Mutations in a nanobody against a bacterial DNA methyltransferase repair protein

The target was a bacterial methylated-DNA--protein-cysteine methyltransferase.

Target sequence: MNKYTGYIKVSAGIIKIICSEEYVLSVSFSDIIKENDKGSEVLDKALKQMNEYFSGERKKFDLPLYFEGTEFQKSVWNELRKIPYGTTVSYKDIAEGINNEKAVRAVGNANNKNKIMIIVPCHRVIGKNGKLVGFAGGLDKKEFLLEHEKKFM

Starting nanobody, numbered sequentially: QVQLQESGGGLVQPGGSLTLSCAASGYIDSIIIMGWFRQAPGKENEGVAAILTDTGKTTYADSVKGRFTISRDNAKDTVYLRMNSLKPEDTAIYYCASSNVLRGAFSNYNYWGQGTQVTVSS

Predicted structure:
């Protein structure tokens, strides 16, 4: 599987996007930039949509995604995709949404292992009482994304 | 938003030299790459030289390797294109460009200057 990498510099840091020919594979914050000789149609589309998201013009992504994980993890990540822009839900809401209401801790673990940040909106899941918990990119990045969406809502 | 202003174009004899400059202003902290492009009469716009702002790594089109040098002055937010051994084929409008997006050295540029004419007379 050939992989294609691109970057977007935003106020919170550098976002790295990795795609195959057909799918978005990962979105993460990165401290390192490396020029890439090759692009793909999916990568160019993802870079454009991500830039639109940070300009405030885009509220919903239209990109093909590839999930690598357990069936439970995939169920969580697909449920995350239903959370509307500018809103938040609890870990319990996600557990109920996948018909496994007792799996709240496991949902939190799956949320933290999301490899396709922002597009799969793991930042929109928060703890009870509004506390920010668990985010692979760090809580400062989670807060940044939530504030971004509130600003452009 | 980034604004780019080119200067330094003009008329030069074959074999001569010229240095273009590009001053960036606005939200320059968002810039990840800067580059020079050119468009000759009747031809497509083409990448000439590019520089990554974080590392200073440079990339050149094959047609200008060994003759052109891109460089950057962080203190003045300025990028230069030093052009040596100029040929009539280098006659073009030269554009400075920048981007907050990086995929390849000459793709996905979203801010452009107005261009400066370079004419290499025979």
């Amino acid at each position: 599987m050939n992989k294609y990498t691109g970057y977007i510099k935003v106020s919170a840091g550098i976002i790295k996007i990795i795609c195959s020919e057909e799918y978005v594979l990962s979105v993460s914050f990165s401290d390192i930039i490396k020029e890439n000789d090759k692009g793909s149609e999916v990568l160019d589309k993802a870079l454009k949509q991500m830039n639109e998201y940070f300009s405030g013009e885009r509220k919903k992504f239209d990109l093909p995604l590839y999930f690598e994980g357990t069936e439970f993890q995939k169920s969580v990540w697909n449920e995350l995709r239903k959370i509307p822009y500018g809103t938040t839900v609890s870990y319990k809401d996600i557990a109920e949404g996948i018909n496994n209401e007792k799996a709240v801790r496991a949902v939190g673990n799956a949320n933290n292992k999301n490899k396709i940040m922002i597009i799969v909106p793991c930042h929109r899941v928060i703890g009870k009482n509004g506390k920010l918990v668990g985010f692979a990119g760090g809580l400062d990045k989670k807060e940044f994304l939530l504030e971004h969406e509130k600003k452009f809502m | 938003q980034v604004q780019l202003q080119e200067s330094g174009g003009g008329l030069v004899q074959p074999g001569g030299s010229l240095t273009l400059s590009c001053a960036a202003s606005g939200y320059i902290d968002s810039i990840i790459i800067m580059g020079w492009f050119r468009q000759a009469p009747g031809k497509e716009n083409e990448g000439v030289a590019a520089i990554l702002t974080d590392t200073g790594k440079t990339t050149y089109a094959d047609s200008v390797k060994g003759r052109f040098t891109i460089s950057r002055d962080n203190a003045k937010d300025t990028v230069y294109l030093r052009m040596n051994s100029l040929k009539p084929e280098d006659t073009a409008i030269y554009y400075c460009a920048s981007s907050n997006v990086l995929r390849g050295a000459f793709s996905n540029y979203n801010y452009w200057g107005q261009g400066t004419q370079v004419t290499v007379s025979s």

All structures and effects on binding described here were computed, not measured.

The first variant, D54W, replaced a CDR2 aspartate that formed a salt bridge with target K9. The mutation lowered predicted affinity, and the starting design remained the incumbent. The tryptophan gave up the bridge and lay against target I14 and I33, where its large ring may have fitted awkwardly.

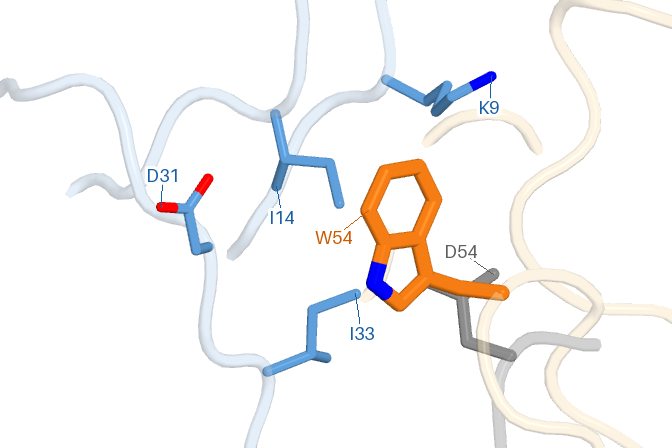
D54W near target K9, I14, D31 and I33, with the old side chain gray, the new one orange and target residues blue. Only one of the repeated predictions is pictured each time, with dashes for its possible hydrogen bonds; only those that persist from model to model count as bonds in the text.

L102P/R103W altered two CDR3 residues. L102 had paired its backbone with target Y7 and touched Y7, I33 and E35. R103 had paired with target N36, lain along G39, L43, D44 and L47, and formed a salt bridge with D44. The prediction placed this variant far below the incumbent, and it could not be positioned reliably. Proline lacks a backbone NH and tryptophan lacks a charge, so either could have been responsible.

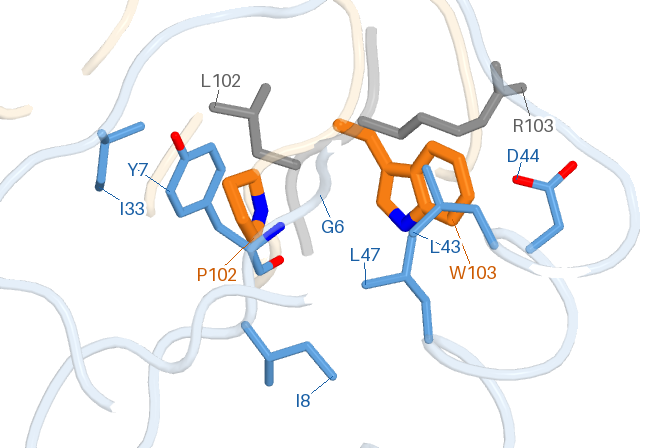
L102P/R103W laid onto the earlier design's pose, near target Y7, I33, D44 and L47.

N108D changed a CDR3 asparagine that only grazed target D44. Variant and incumbent were predicted to be about equivalent. The aspartate brought a like charge near D44, but the contact was perhaps too peripheral for repulsion to matter.

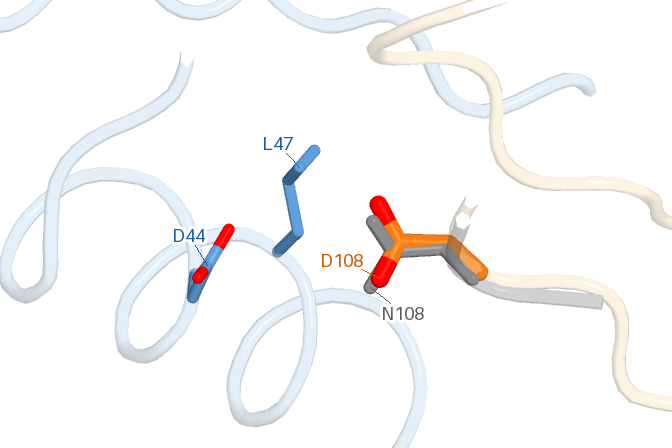
N108D with target D44 and L47.

I31D put a charge in CDR1, where isoleucine had made marginal contact with target K9. Put simply, the binder was expected to hold less tightly, and the mutation was dropped. Aspartate touched K9 just as faintly, so the contacts did not explain the loss.

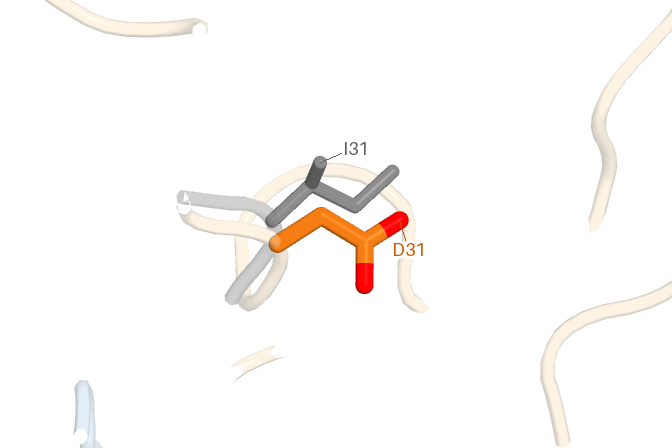
I31D, with no target residue close enough to be drawn.

I32P replaced a CDR1 residue resting on target K9 and I33. On its own, it appeared to disfavor modelled binding and was set aside. Proline kept both contacts, but CDR3 shifted: V101, L102 and R103 reached target N51, K34 and D37, respectively, while L102 lost its packing on Y7. The rigid ring may have disturbed the neighboring loop.

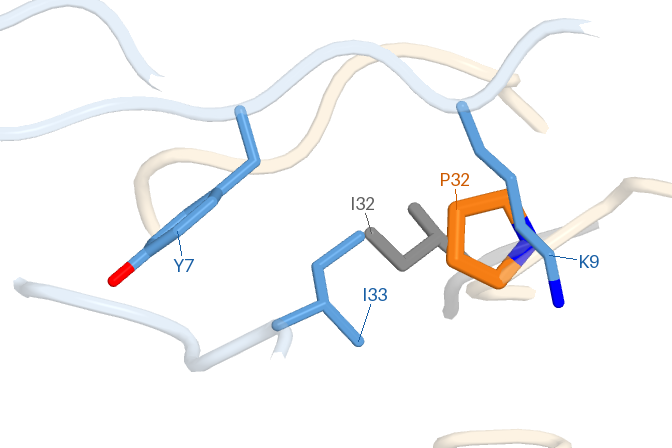
I32P with target Y7, K9 and I33.

S30A removed the hydroxyl from a CDR1 serine that brushed target K9. Predicted affinity was essentially maintained, and the incumbent stayed. Alanine also brushed K9, suggesting that the hydroxyl had contributed little.

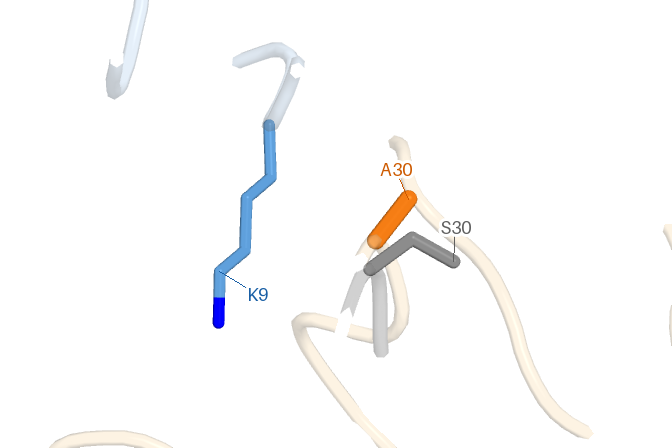
S30A with target K9.

T59Y enlarged a CDR2 residue that was hydrogen-bonded to target E35. It left predicted affinity about unchanged and was not kept. Tyrosine preserved the bond and added packing against E35, apparently of little value on this charged loop residue.

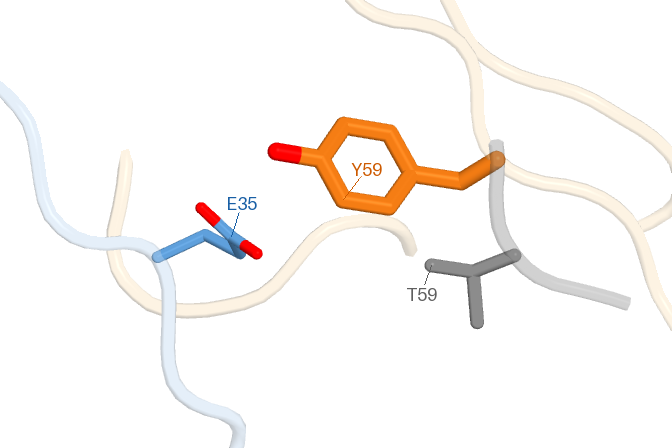
T59Y with target E35.

D54N neutralized the aspartate that paired with target K9. The prediction put it level with the incumbent, which was retained. Asparagine lost the salt bridge and only skimmed target I14 and I33. The bridge thus seemed dispensable, making bulk the likelier problem with D54W.

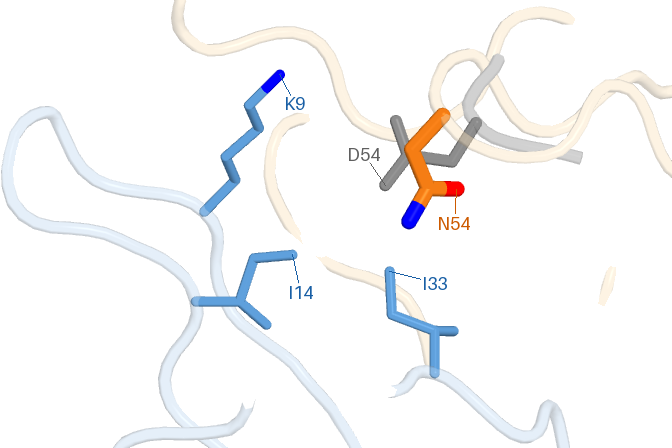
D54N with target K9, I14 and I33.

A105G trimmed a CDR3 alanine that had slight contact with target E35. The variant was predicted to be worse than the incumbent and was discarded. Glycine grazed target N36, and binder R103 lost its backbone hydrogen bond to that residue. Added flexibility may have loosened the loop.

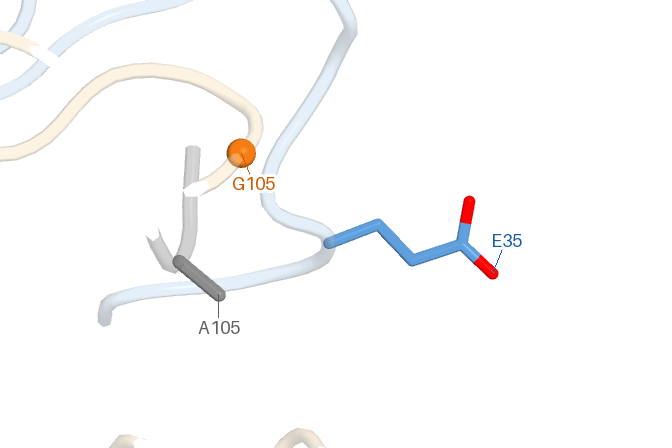
A105G with target E35.

S30T added a methyl group to the serine at the fringe of target K9. The binder was expected to stick more tightly, and this variant became the incumbent. Threonine packed against target V10, so its branch probably reached a hydrophobic surface that serine and alanine had missed.

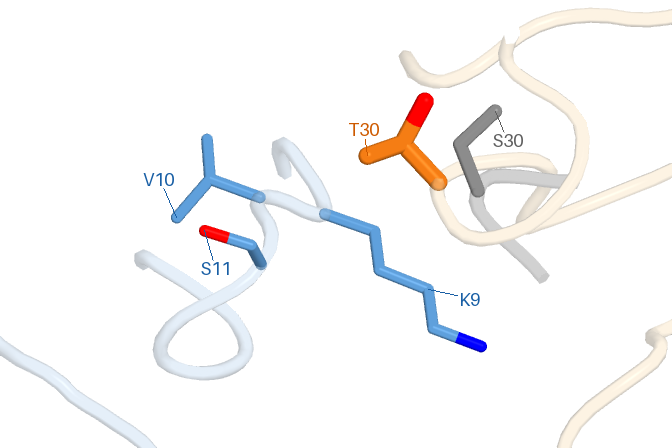
S30T with target K9, V10 and S11.

L102Y changed a leucine whose contacts in the new incumbent were backbone pairing and packing with target Y7. The mutation appeared to favor computed binding and was carried forward with S30T. Tyrosine kept both interactions, also packed on target I33 and E35, and hydrogen-bonded to the N36 backbone. A broad ring with a polar tip plausibly suited this partly hydrophobic, partly polar surface.

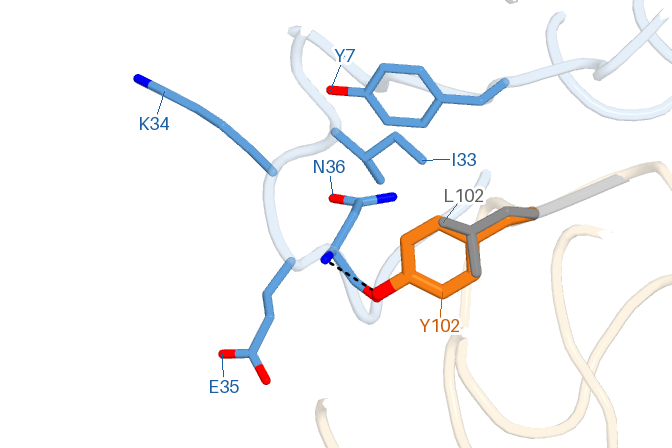
L102Y with target Y7, I33, K34, E35 and N36.

K57S/N100S shortened two side chains. K57, in CDR2, had lain against target E35 and formed a salt bridge with it. N100, in CDR3, had paired backbones with target K9 and made further hydrogen bonds to the K9 backbone and N51. Predicted affinity held about steady, and neither mutation was adopted. S57 hydrogen-bonded to E35, S100 lost only the extra bond to K9, and binder V101 gained contact with target I8 and N51. These changes may have offset one another.

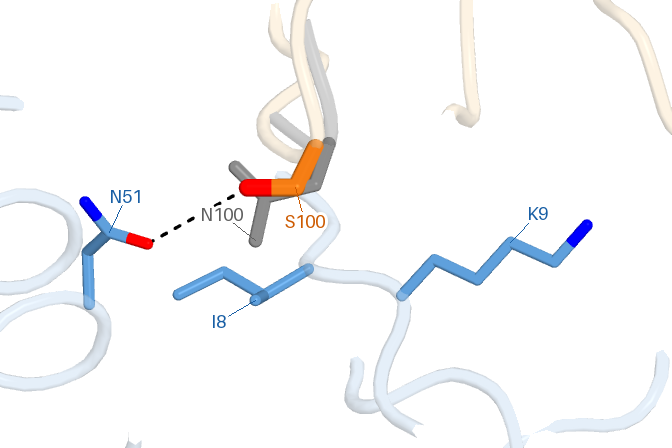
N100S with target I8, K9 and N51.

T30I replaced the threonine resting on target V10. Predicted affinity was much the same, so threonine stayed. Isoleucine touched both K9 and V10, and its equal standing suggested that a branched side chain reaching V10 mattered more than a hydroxyl.

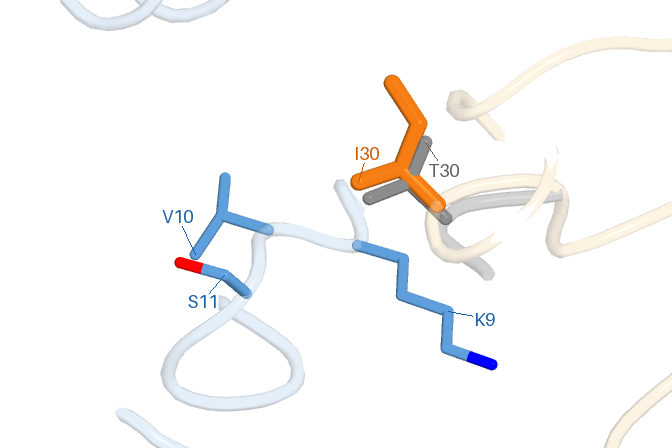
T30I with target K9, V10 and S11.

D29S removed a CDR1 charge that by then had only faint contact with target K9. The prediction ranked it alongside the incumbent, and it was not kept. Serine stayed at the margin, while binder T30 gained packing on K9. The charge seemed to contribute little.

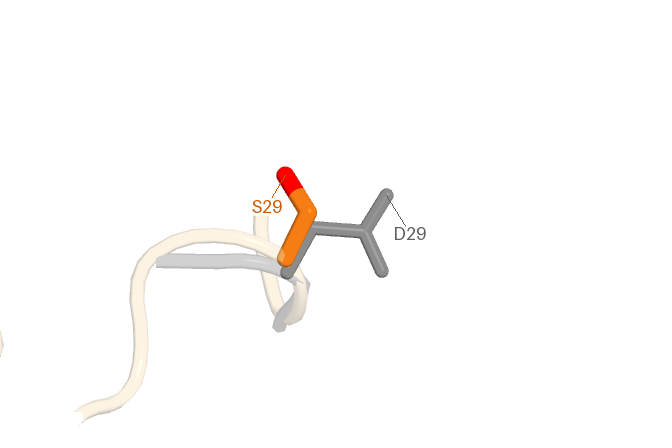
D29S, with no target residue close enough to be drawn.

V101L lengthened a CDR3 valine that packed on L47 in a target helix. The predicted result was about equivalent, leaving the incumbent in place. Leucine reached target I8 and N51 but left L47. Binder A105 gained a backbone hydrogen bond to target D37, while N100 lost its extra bond to K9. The exchange apparently brought no net benefit.

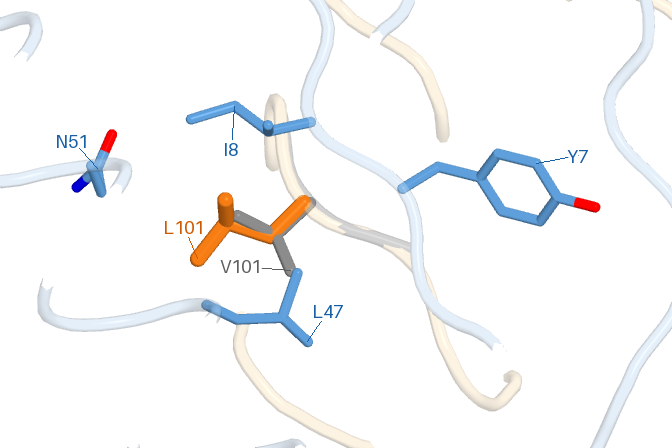
V101L with target Y7, I8, L47 and N51.

V101I/N108M changed that same valine on target L47 and the asparagine at the edge of target D44. The pair was expected to tighten binding, and the variant became the incumbent. Isoleucine held L47 while adding I8 and N51, and methionine lay across D44 and L47. Binder N100 lost its extra bond to K9, and R103 its backbone bond to N36. Fuller hydrophobic cover of the helix probably outweighed these losses, though neither mutation was tested alone.

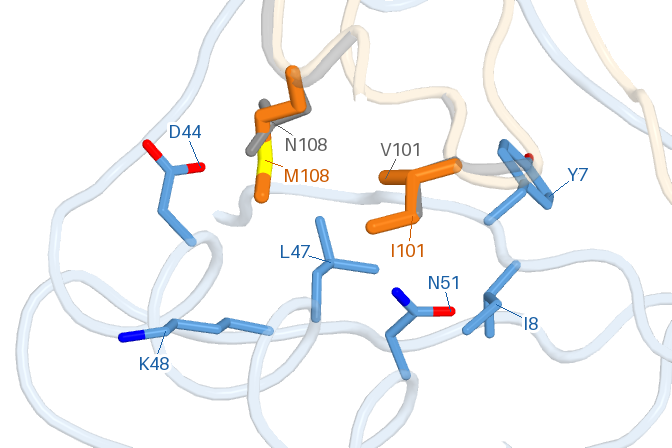
V101I/N108M with target I8, D44, L47 and N51.

A105Y enlarged the CDR3 alanine, which now lightly touched target D37. It appeared neutral for predicted binding and was not adopted. Tyrosine packed against target E35 and hydrogen-bonded to it, but as with T59Y, more contact there seemed to add little.

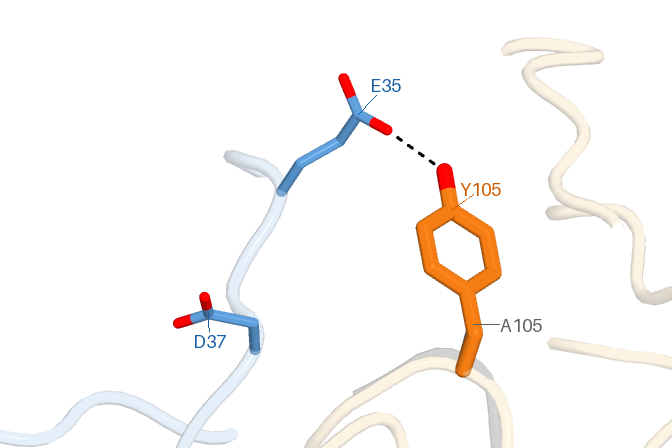
A105Y with target E35 and D37.

The best design overall carried S30T/V101I/L102Y/N108M. It was predicted to bind far better than the starting nanobody, with a confidently modelled interface.

Final sequence: QVQLQESGGGLVQPGGSLTLSCAASGYIDTIIIMGWFRQAPGKENEGVAAILTDTGKTTYADSVKGRFTISRDNAKDTVYLRMNSLKPEDTAIYYCASSNIYRGAFSMYNYWGQGTQVTVSS

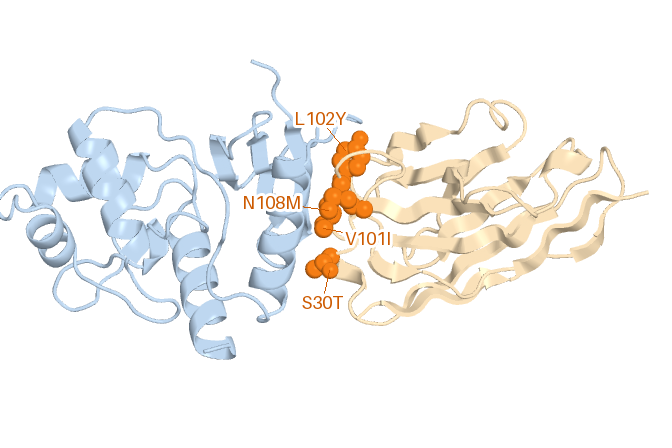
The final complex, with the target pale blue, the binder pale orange and side chains that differ from the start as orange spheres.

The predictions favored a binder whose CDR3 paired with the target's strand, through the backbones of N100 with K9 and Y102 with Y7, and covered the adjacent helix. Position 102 did best with tyrosine spanning target Y7, I33 and E35. Isoleucine at 101 and methionine at 108 were favored as a pair around target L47, beside R103 and its salt bridge to D44. In CDR1, position 30 called for a branched side chain, threonine or isoleucine, on target V10, while I32 rested on K9 and I33.

The salt bridges from binder D54 and K57 persisted but appeared replaceable, and extra contact with target E35 from positions 59 or 105 brought no clear predicted gain. The predictions disfavored tryptophan at 54, aspartate at 31, proline at 32, glycine at 105 and, most strongly, proline at 102 combined with tryptophan at 103.